Changing a minibinder against a YmaF family protein

The target is a YmaF family protein: MSKVQRGRENYERNKSQNEEQSNKKTNSEESAQTHVHEFLASTKLAEEGEDRHNHRFAGVTGEVIPKGDSHVHVILTNTDFLDHHHEVGIQTGPAIPVGNGKHVHFVKGITTLDDGHVHQLEFATLIEKPLV

The starting binder, our first reference, is: SEQEELMKVVEVMAAQIDMMYNEGVKEGRMSEKEKKLFMEMKEDLKEIKEELKKGASEEVKEKLEKIEEKLQEYKEYMS

Predicted starting complex, target first:
Amino acid sequence: MSKVQRGRENYERNKSQNEEQSNKKTNSEESAQTHVHEFLASTKLAEEGEDRHNHRFAGVTGEVIPKGDSHVHVILTNTDFLDHHHEVGIQTGPAIPVGNGKHVHFVKGITTLDDGHVHQLEFATLIEKPLV
Amino acid sequence: SEQEELMKVVEVMAAQIDMMYNEGVKEGRMSEKEKKLFMEMKEDLKEIKEELKKGASEEVKEKLEKIEEKLQEYKEYMS
């Protein structure tokens, strides 16, 4: 079984579950507009001595993914390069209201393993930006 | 609680802002305009923490939007 076929099957399963949940909680007018969040963060330090370092990363989340009575986003990006780099692939926590109908998301996790180590990360996204 | 979630967000933002400031200063890349921007954000976050401890929320929301504007401005310097 090819990697493409396995990826397609996994995508189909996740899509089916998300569509079922969305149909229970969303009407067509609410799903016509979505949003993303920008983010700007640094990883926590890793390694020891002269090798002790962190990485910076910035970018934009994916679109809304409904989850329960809230939603999450996916972050897929690379850190900056310091003779190596890490990838960040992580799902945010649920929406945290910050007032005026606006929200952010808390993010906690680790980078990929590269150059023999990972970095911890902990940050909040910026406030949502609508996709018009 | 909503207040506890907001405090966590504010504390995480403050930690990230301190880290970014210290990285820029250590590397000699922090202009006077950038230093002022970070000092303003640090002060705003301190005020937000004090307001959240008192249970006040409306000024907190407005101040968080101002911090985002300052972070967006700084993000352009990184490019």

All structures and effects reported here are computed predictions, not measurements.

Q: Does predicted binding get worse or better with the binder mutant V12I+Q16G+L64M+E68A?

A: Far worse. In the reference, binder Q16 hydrogen-bonds to the backbone of target S42 and E122, and binder E68 to that of target I127. Glycine and alanine cannot make these side-chain bonds, and glycine may also loosen helix 1. The mutant cannot be placed reliably, however, and no single change can be blamed.

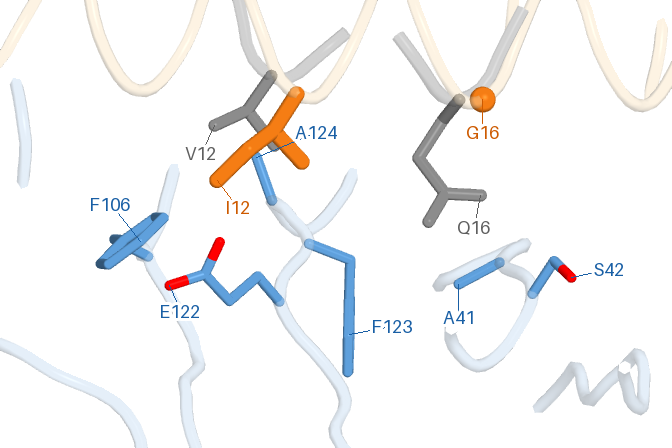
V12I+Q16G near target A41, S42, F106, E122 and F123, with old side chains gray, new ones orange and target residues blue. The close-ups each come from a single predicted structure, whose polar contacts are dashed; some don't hold up in repeat predictions, and the text doesn't count them.

Q: Is E5Q+M19K+L64K+E68A classed as affinity-enhancing, affinity-reducing or neutral?

A: Strongly affinity-reducing, by prediction, again with no dependable binding position. Binder M19 had rested on target S42, and binder L64 on the nonpolar target V98. Charging both while removing the hydrogen bond from binder E68 may be more than the interface tolerates.

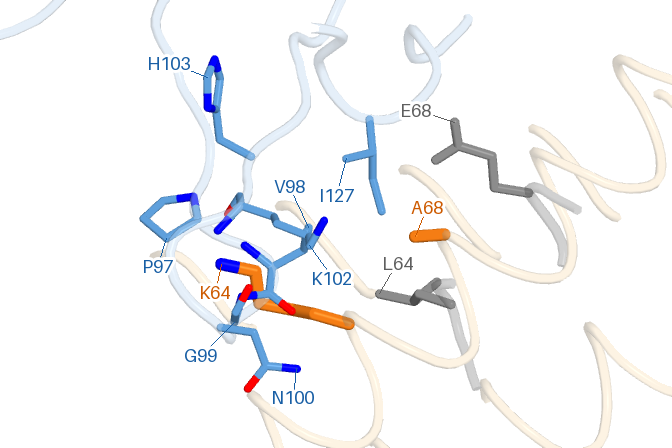
E68A+L64K laid onto the reference pose, near target V98, K102 and I127.

Q: How would you describe the predicted impact of K61Q on binding?

A: Very positive, and this mutant becomes the reference. The lysine, in helix 3, lay against target V98 and G99. Glutamine keeps those contacts, reaches target N100 and K102, and hydrogen-bonds to N100, while its backbone bonds to that of V98. This closer fit apparently outweighs losses elsewhere, including the salt bridge from binder K75 to target E38.

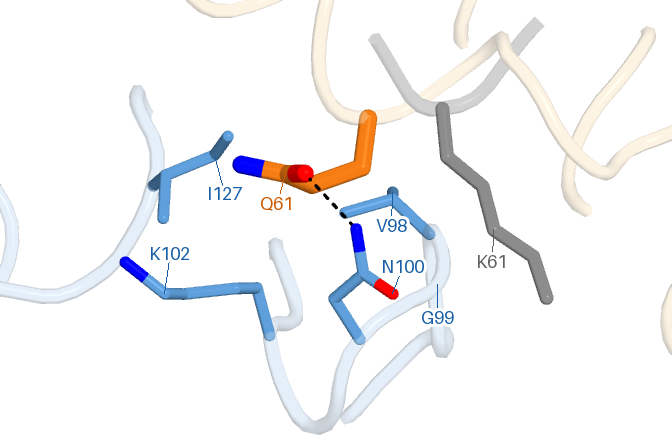
K61Q beside target V98, G99, N100 and K102.

Q: Is Q61M expected to enhance or reduce affinity?

A: It is expected to reduce it. Methionine covers the same patch and adds target I127, but the hydrogen bonds to target V98 and N100 disappear. In this pose, extra nonpolar contact seems a poor substitute for them.

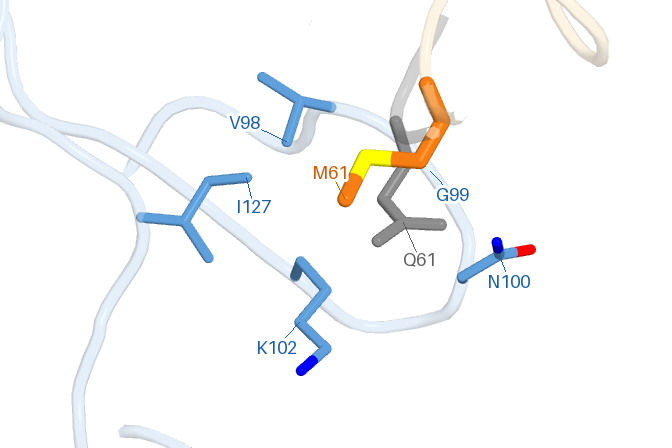
Q61M beside target V98, N100, K102 and I127.

Q: Does modelled binding get worse or better with E68P?

A: Worse. Proline still touches target L126 and I127 but loses the hydrogen bond to the I127 backbone. Lacking a backbone NH, it may also distort helix 3, which would explain why binder Q61 loses its hold on target V98.

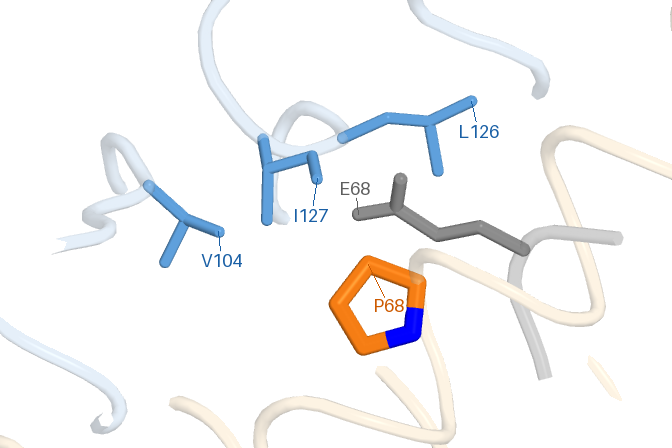
E68P near target V104, L126 and I127.

Q: How would you classify V9L+E27R+E68L+Q72E: affinity-enhancing, affinity-reducing or neutral?

A: It is predicted to be enhancing, and all four changes join K61Q in the reference. Binder L9 trades target I96 for F106 while keeping V104. Binder position 27 swaps a salt bridge with target R56 for one with D80, and meets target L82. Binder L68 gives up a hydrogen bond but spreads across the nonpolar target V98, V104, L126 and I127. Binder E72 pairs with target K129, despite sitting near the like-charged target E38.

The pose also shifts, and binder Q16 now bonds to the backbone of target L40 and A124. Better nonpolar packing and new charge pairs may both help, but their shares cannot be separated.

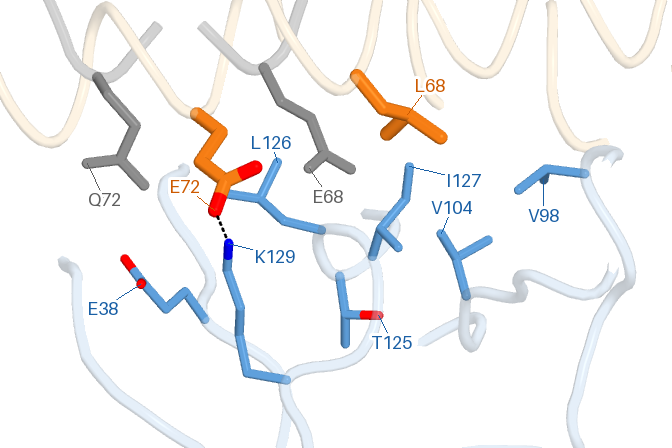
E68L+Q72E among target E38, V98, V104, L126, I127 and K129.

Q: What impact is E5Q+R27Q+Q61Y+L71H predicted to have on binding?

A: A very negative one. Binder positions 5 and 71 keep their respective contacts with target I96 and L126. Binder Q27, though, loses the salt bridge to target D80, and binder Y61 loses the hydrogen bond to the backbone of target P97. These losses are plausible causes, although neither is tested alone.

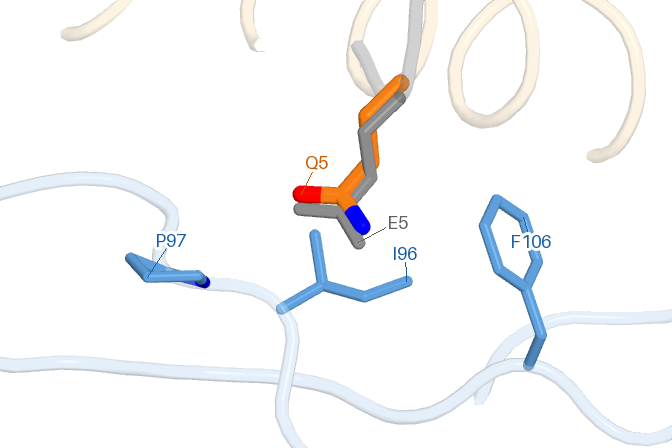
E5Q near target I96, P97 and F106.

Q: Is L9I expected to be affinity-enhancing or affinity-reducing?

A: Expected to be sharply reducing. Isoleucine touches target I96 in place of V104 and F106, and binder Q16 returns to its earlier backbone partners, target S42 and E122. Like the original valine, isoleucine branches next to the backbone, which may seat helix 1 differently.

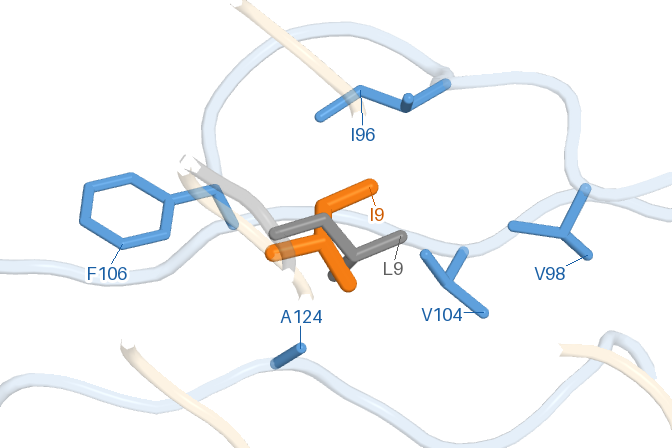
L9I near target I96, V104 and F106.

Q: Does L9F make predicted binding worse or better?

A: Much worse. Phenylalanine keeps target V104 and F106 and adds V98 and A124. Farther along helix 1, however, binder M19 and M20 lose their hydrogen bonds to target N54 and R56. The larger ring may gain local contact at the expense of the rest of the helix.

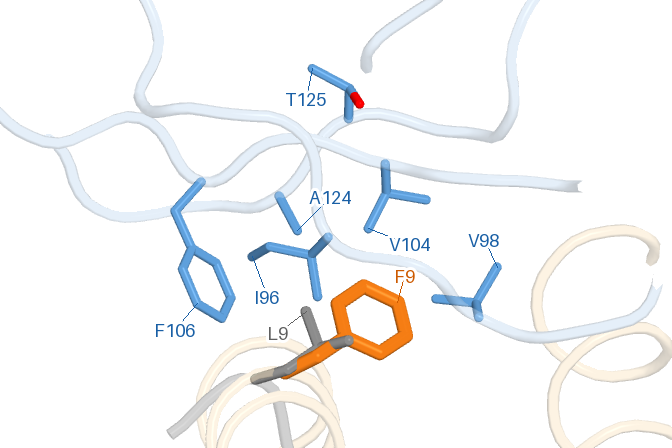
L9F among target V98, V104, F106 and A124.

Q: Does E5Y+M13K+Q16N+K75V count as affinity-enhancing, affinity-reducing or neutral?

A: Strongly reducing, as computed, with no trustworthy pose. Asparagine may be too short to reach the backbone of target L40 and A124 as binder Q16 does. Valine cannot replace the salt bridge from binder K75 to target E38. The other two changes could also contribute.

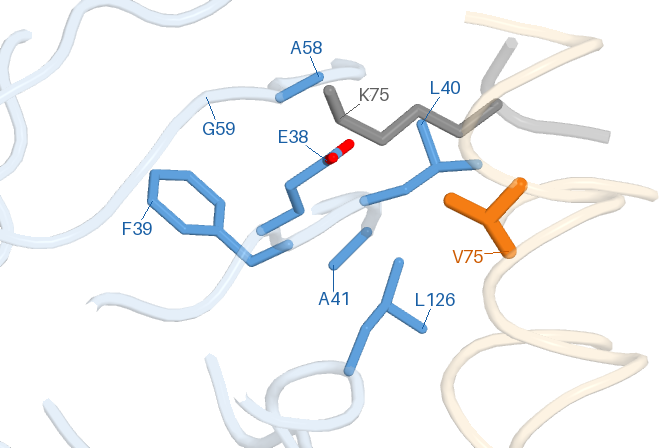
K75V laid onto the reference pose, near target E38, F39 and L40.

Q: How would you describe the modelled impact of E23R?

A: Negligible, so the reference keeps E23. The glutamate pairs with target R56 but lies near the acidic target D80. Arginine pairs with D80 instead, and both side chains touch target N54 and H55. Since this patch offers both charges, one salt bridge seems to stand in for the other.

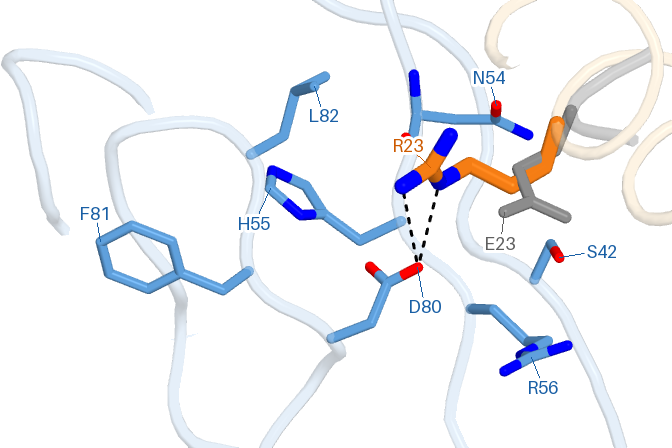
E23R near target N54, H55, R56 and D80.

Q: Is E72Q expected to raise or lower affinity?

A: It is expected to do neither, and E72 stays. Restoring glutamine gives up the salt bridge to target K129 but replaces a like-charge approach to target E38 with a hydrogen bond. The trade looks even, suggesting that Q72E was not the main source of the earlier gain.

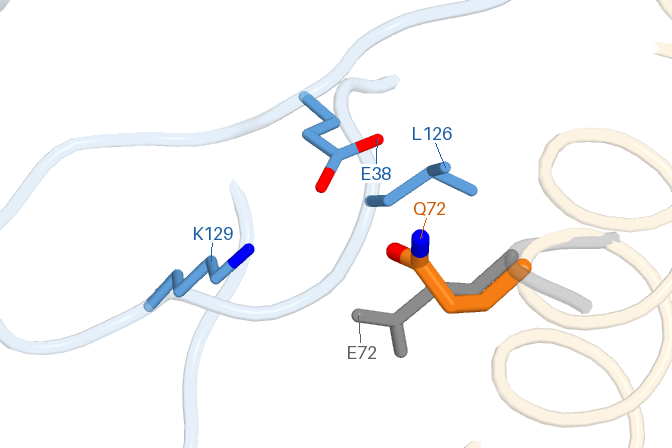
E72Q near target E38, L126 and K129.

Q: Does computed binding get worse or better with E69V?

A: Neither, and the change is not kept. Binder E69 only grazes target K102, and valine only grazes target I127. The position probably lies too near the rim to matter much.

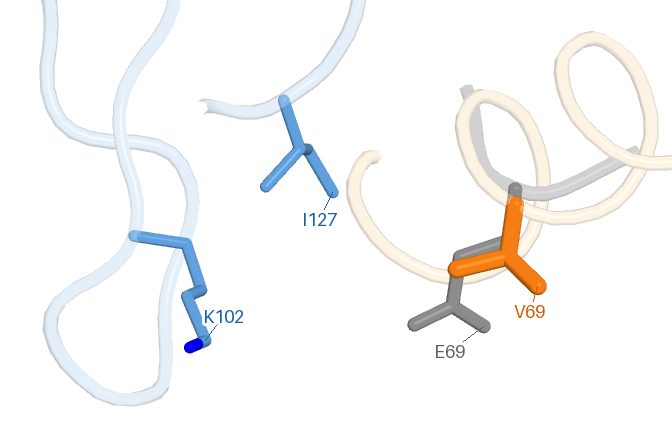
E69V near target K102 and I127.

Q: Would you class L9V+V12L+M19N+K75F as enhancing, reducing or neutral for affinity?

A: It is predicted to be greatly reducing. Binder L12 adds target A124, and binder F75 adds target A58 and G59 but forfeits the salt bridge to E38. Meanwhile binder V9 loses target V104, and binder N19 retains only faint contact around target S42 and N54. The added bulk apparently fails to offset these losses, though no single cause is isolated.

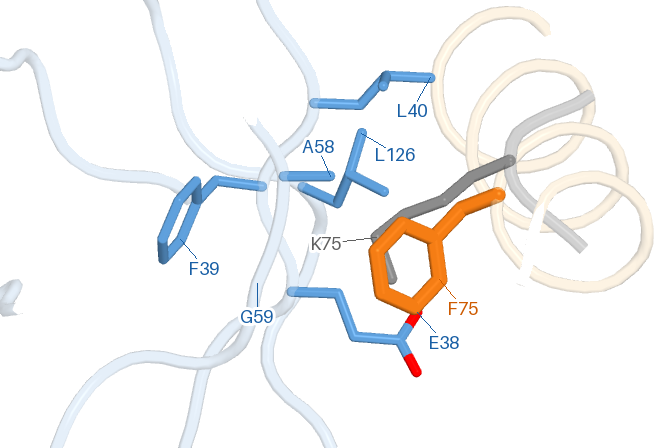
K75F near target E38, F39, L40, A58 and G59.

Q: What is the expected impact of M20D+Q61M+L68A+E69D on binding?

A: Very negative. Binder M20 had lain across target L40, A41, S42 and R56, whereas aspartate only hydrogen-bonds to S42. Binder A68 all but vacates the nonpolar patch that leucine covered, and the pose shifts. Lost packing is a likely cause, and Q61M, unfavorable alone in an earlier reference, may add to it.

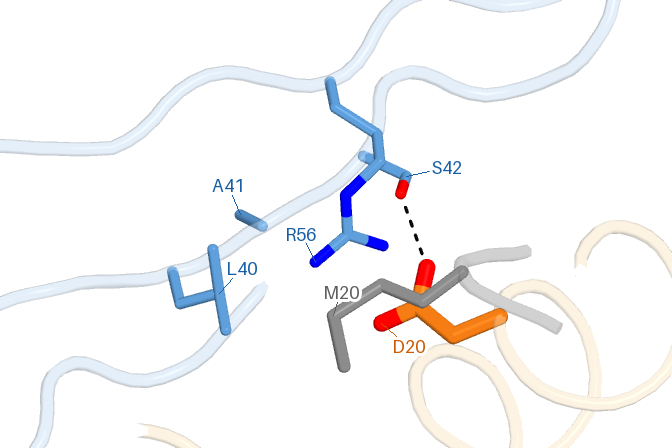
M20D near target L40, A41, S42 and R56.

Q: Is M13D+Q61V+E65S+L68D expected to enhance or reduce affinity?

A: Neither is expected, and the reference stands. Binder D13 stays peripheral, and binder S65 loses the salt bridge to target K102. Binder D68 leaves target V98 and V104 but bonds to the backbone of target I127, as the original glutamate did. Binder V61 loses a hydrogen bond yet lies along target V98, G99, N100 and K102. Gains may balance losses, so binder Q61 and L68 appear replaceable in some combinations.

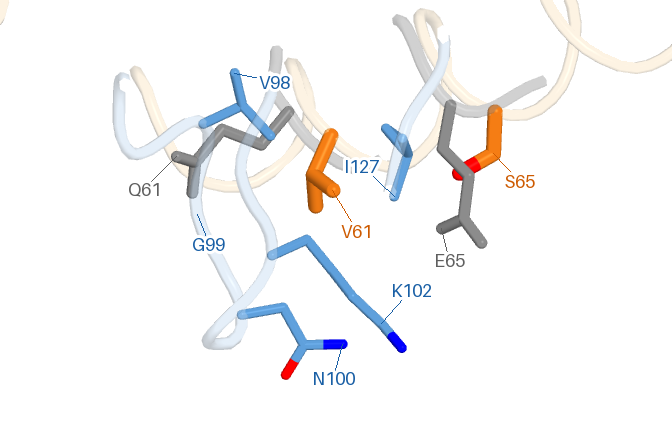
Q61V+E65S near target V98, N100, K102 and I127, with the old binder laid onto the new pose.

Q: Does predicted binding get worse or better with E5T+K8V+E23H+K75R?

A: Far worse. Binder T5 and V8 keep their respective partners, target I96 and F106. Binder H23 exchanges the salt bridge to target R56 for a hydrogen bond to D80. Binder R75 still pairs with target E38 but leaves F39 and L40. These modest differences do not fully explain so large a drop.

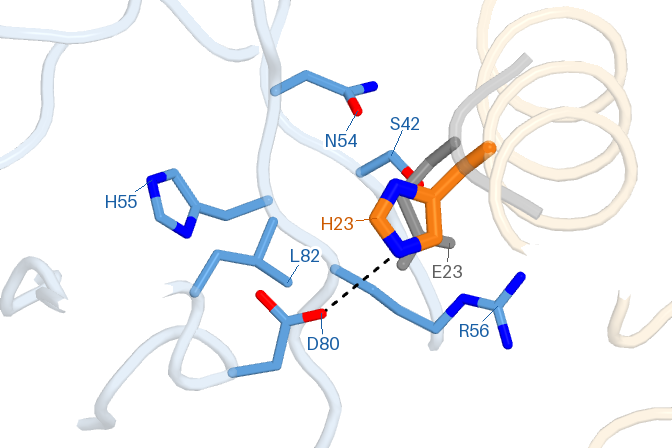
E23H near target N54, H55, R56 and D80.

The best design carries V9L+E27R+K61Q+E68L+Q72E and is predicted, with a confident interface, to bind far better than the start: SEQEELMKLVEVMAAQIDMMYNEGVKRGRMSEKEKKLFMEMKEDLKEIKEELKKGASEEVQEKLEKILEKLEEYKEYMS

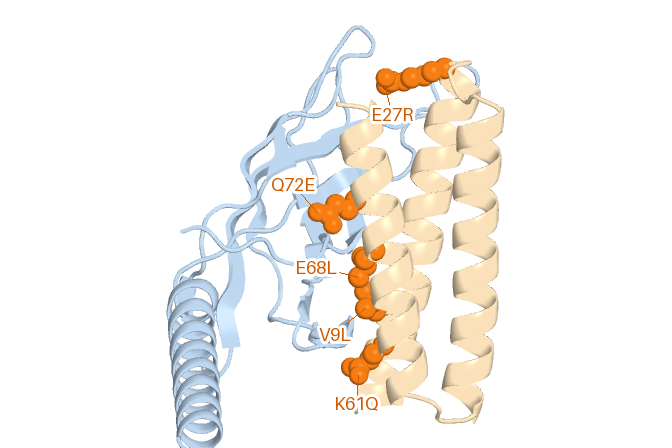
The final complex, with the target pale blue, the binder pale orange and side chains that differ from the start as orange spheres.

The predictions favor a binder that meets this target with helices 1 and 3, combining fitted nonpolar side chains with hydrogen bonds to the target backbone. On helix 1, the clearest preference is leucine at position 9, against target V104 and F106, where isoleucine and phenylalanine both fare far worse. The favored design also sets binder V12 on target F106 and F123, binder Q16 on the backbone of target L40 and A124, binder M19 and M20 around target S42, and binder R27 opposite target D80. These five were changed only in groups, so their individual worth is less certain.

On helix 3, the predictions prefer glutamine to lysine or methionine at position 61, beside target V98. Binder position 68 suits either leucine, covering the patch around target V104 and L126, or an acidic side chain bonded to the backbone of target I127. Binder K75 supplies both a charge for target E38 and packing against target F39 and L40. Binder positions 23, 69 and 72 each tolerate the single change tried.

The predictions argue against proline at binder position 68. More tentatively, they warn against alanine there, shortening binder Q16, making binder M19 or M20 polar, and replacing binder K75. Extra contact at one position is a poor guide when it costs hydrogen bonds elsewhere.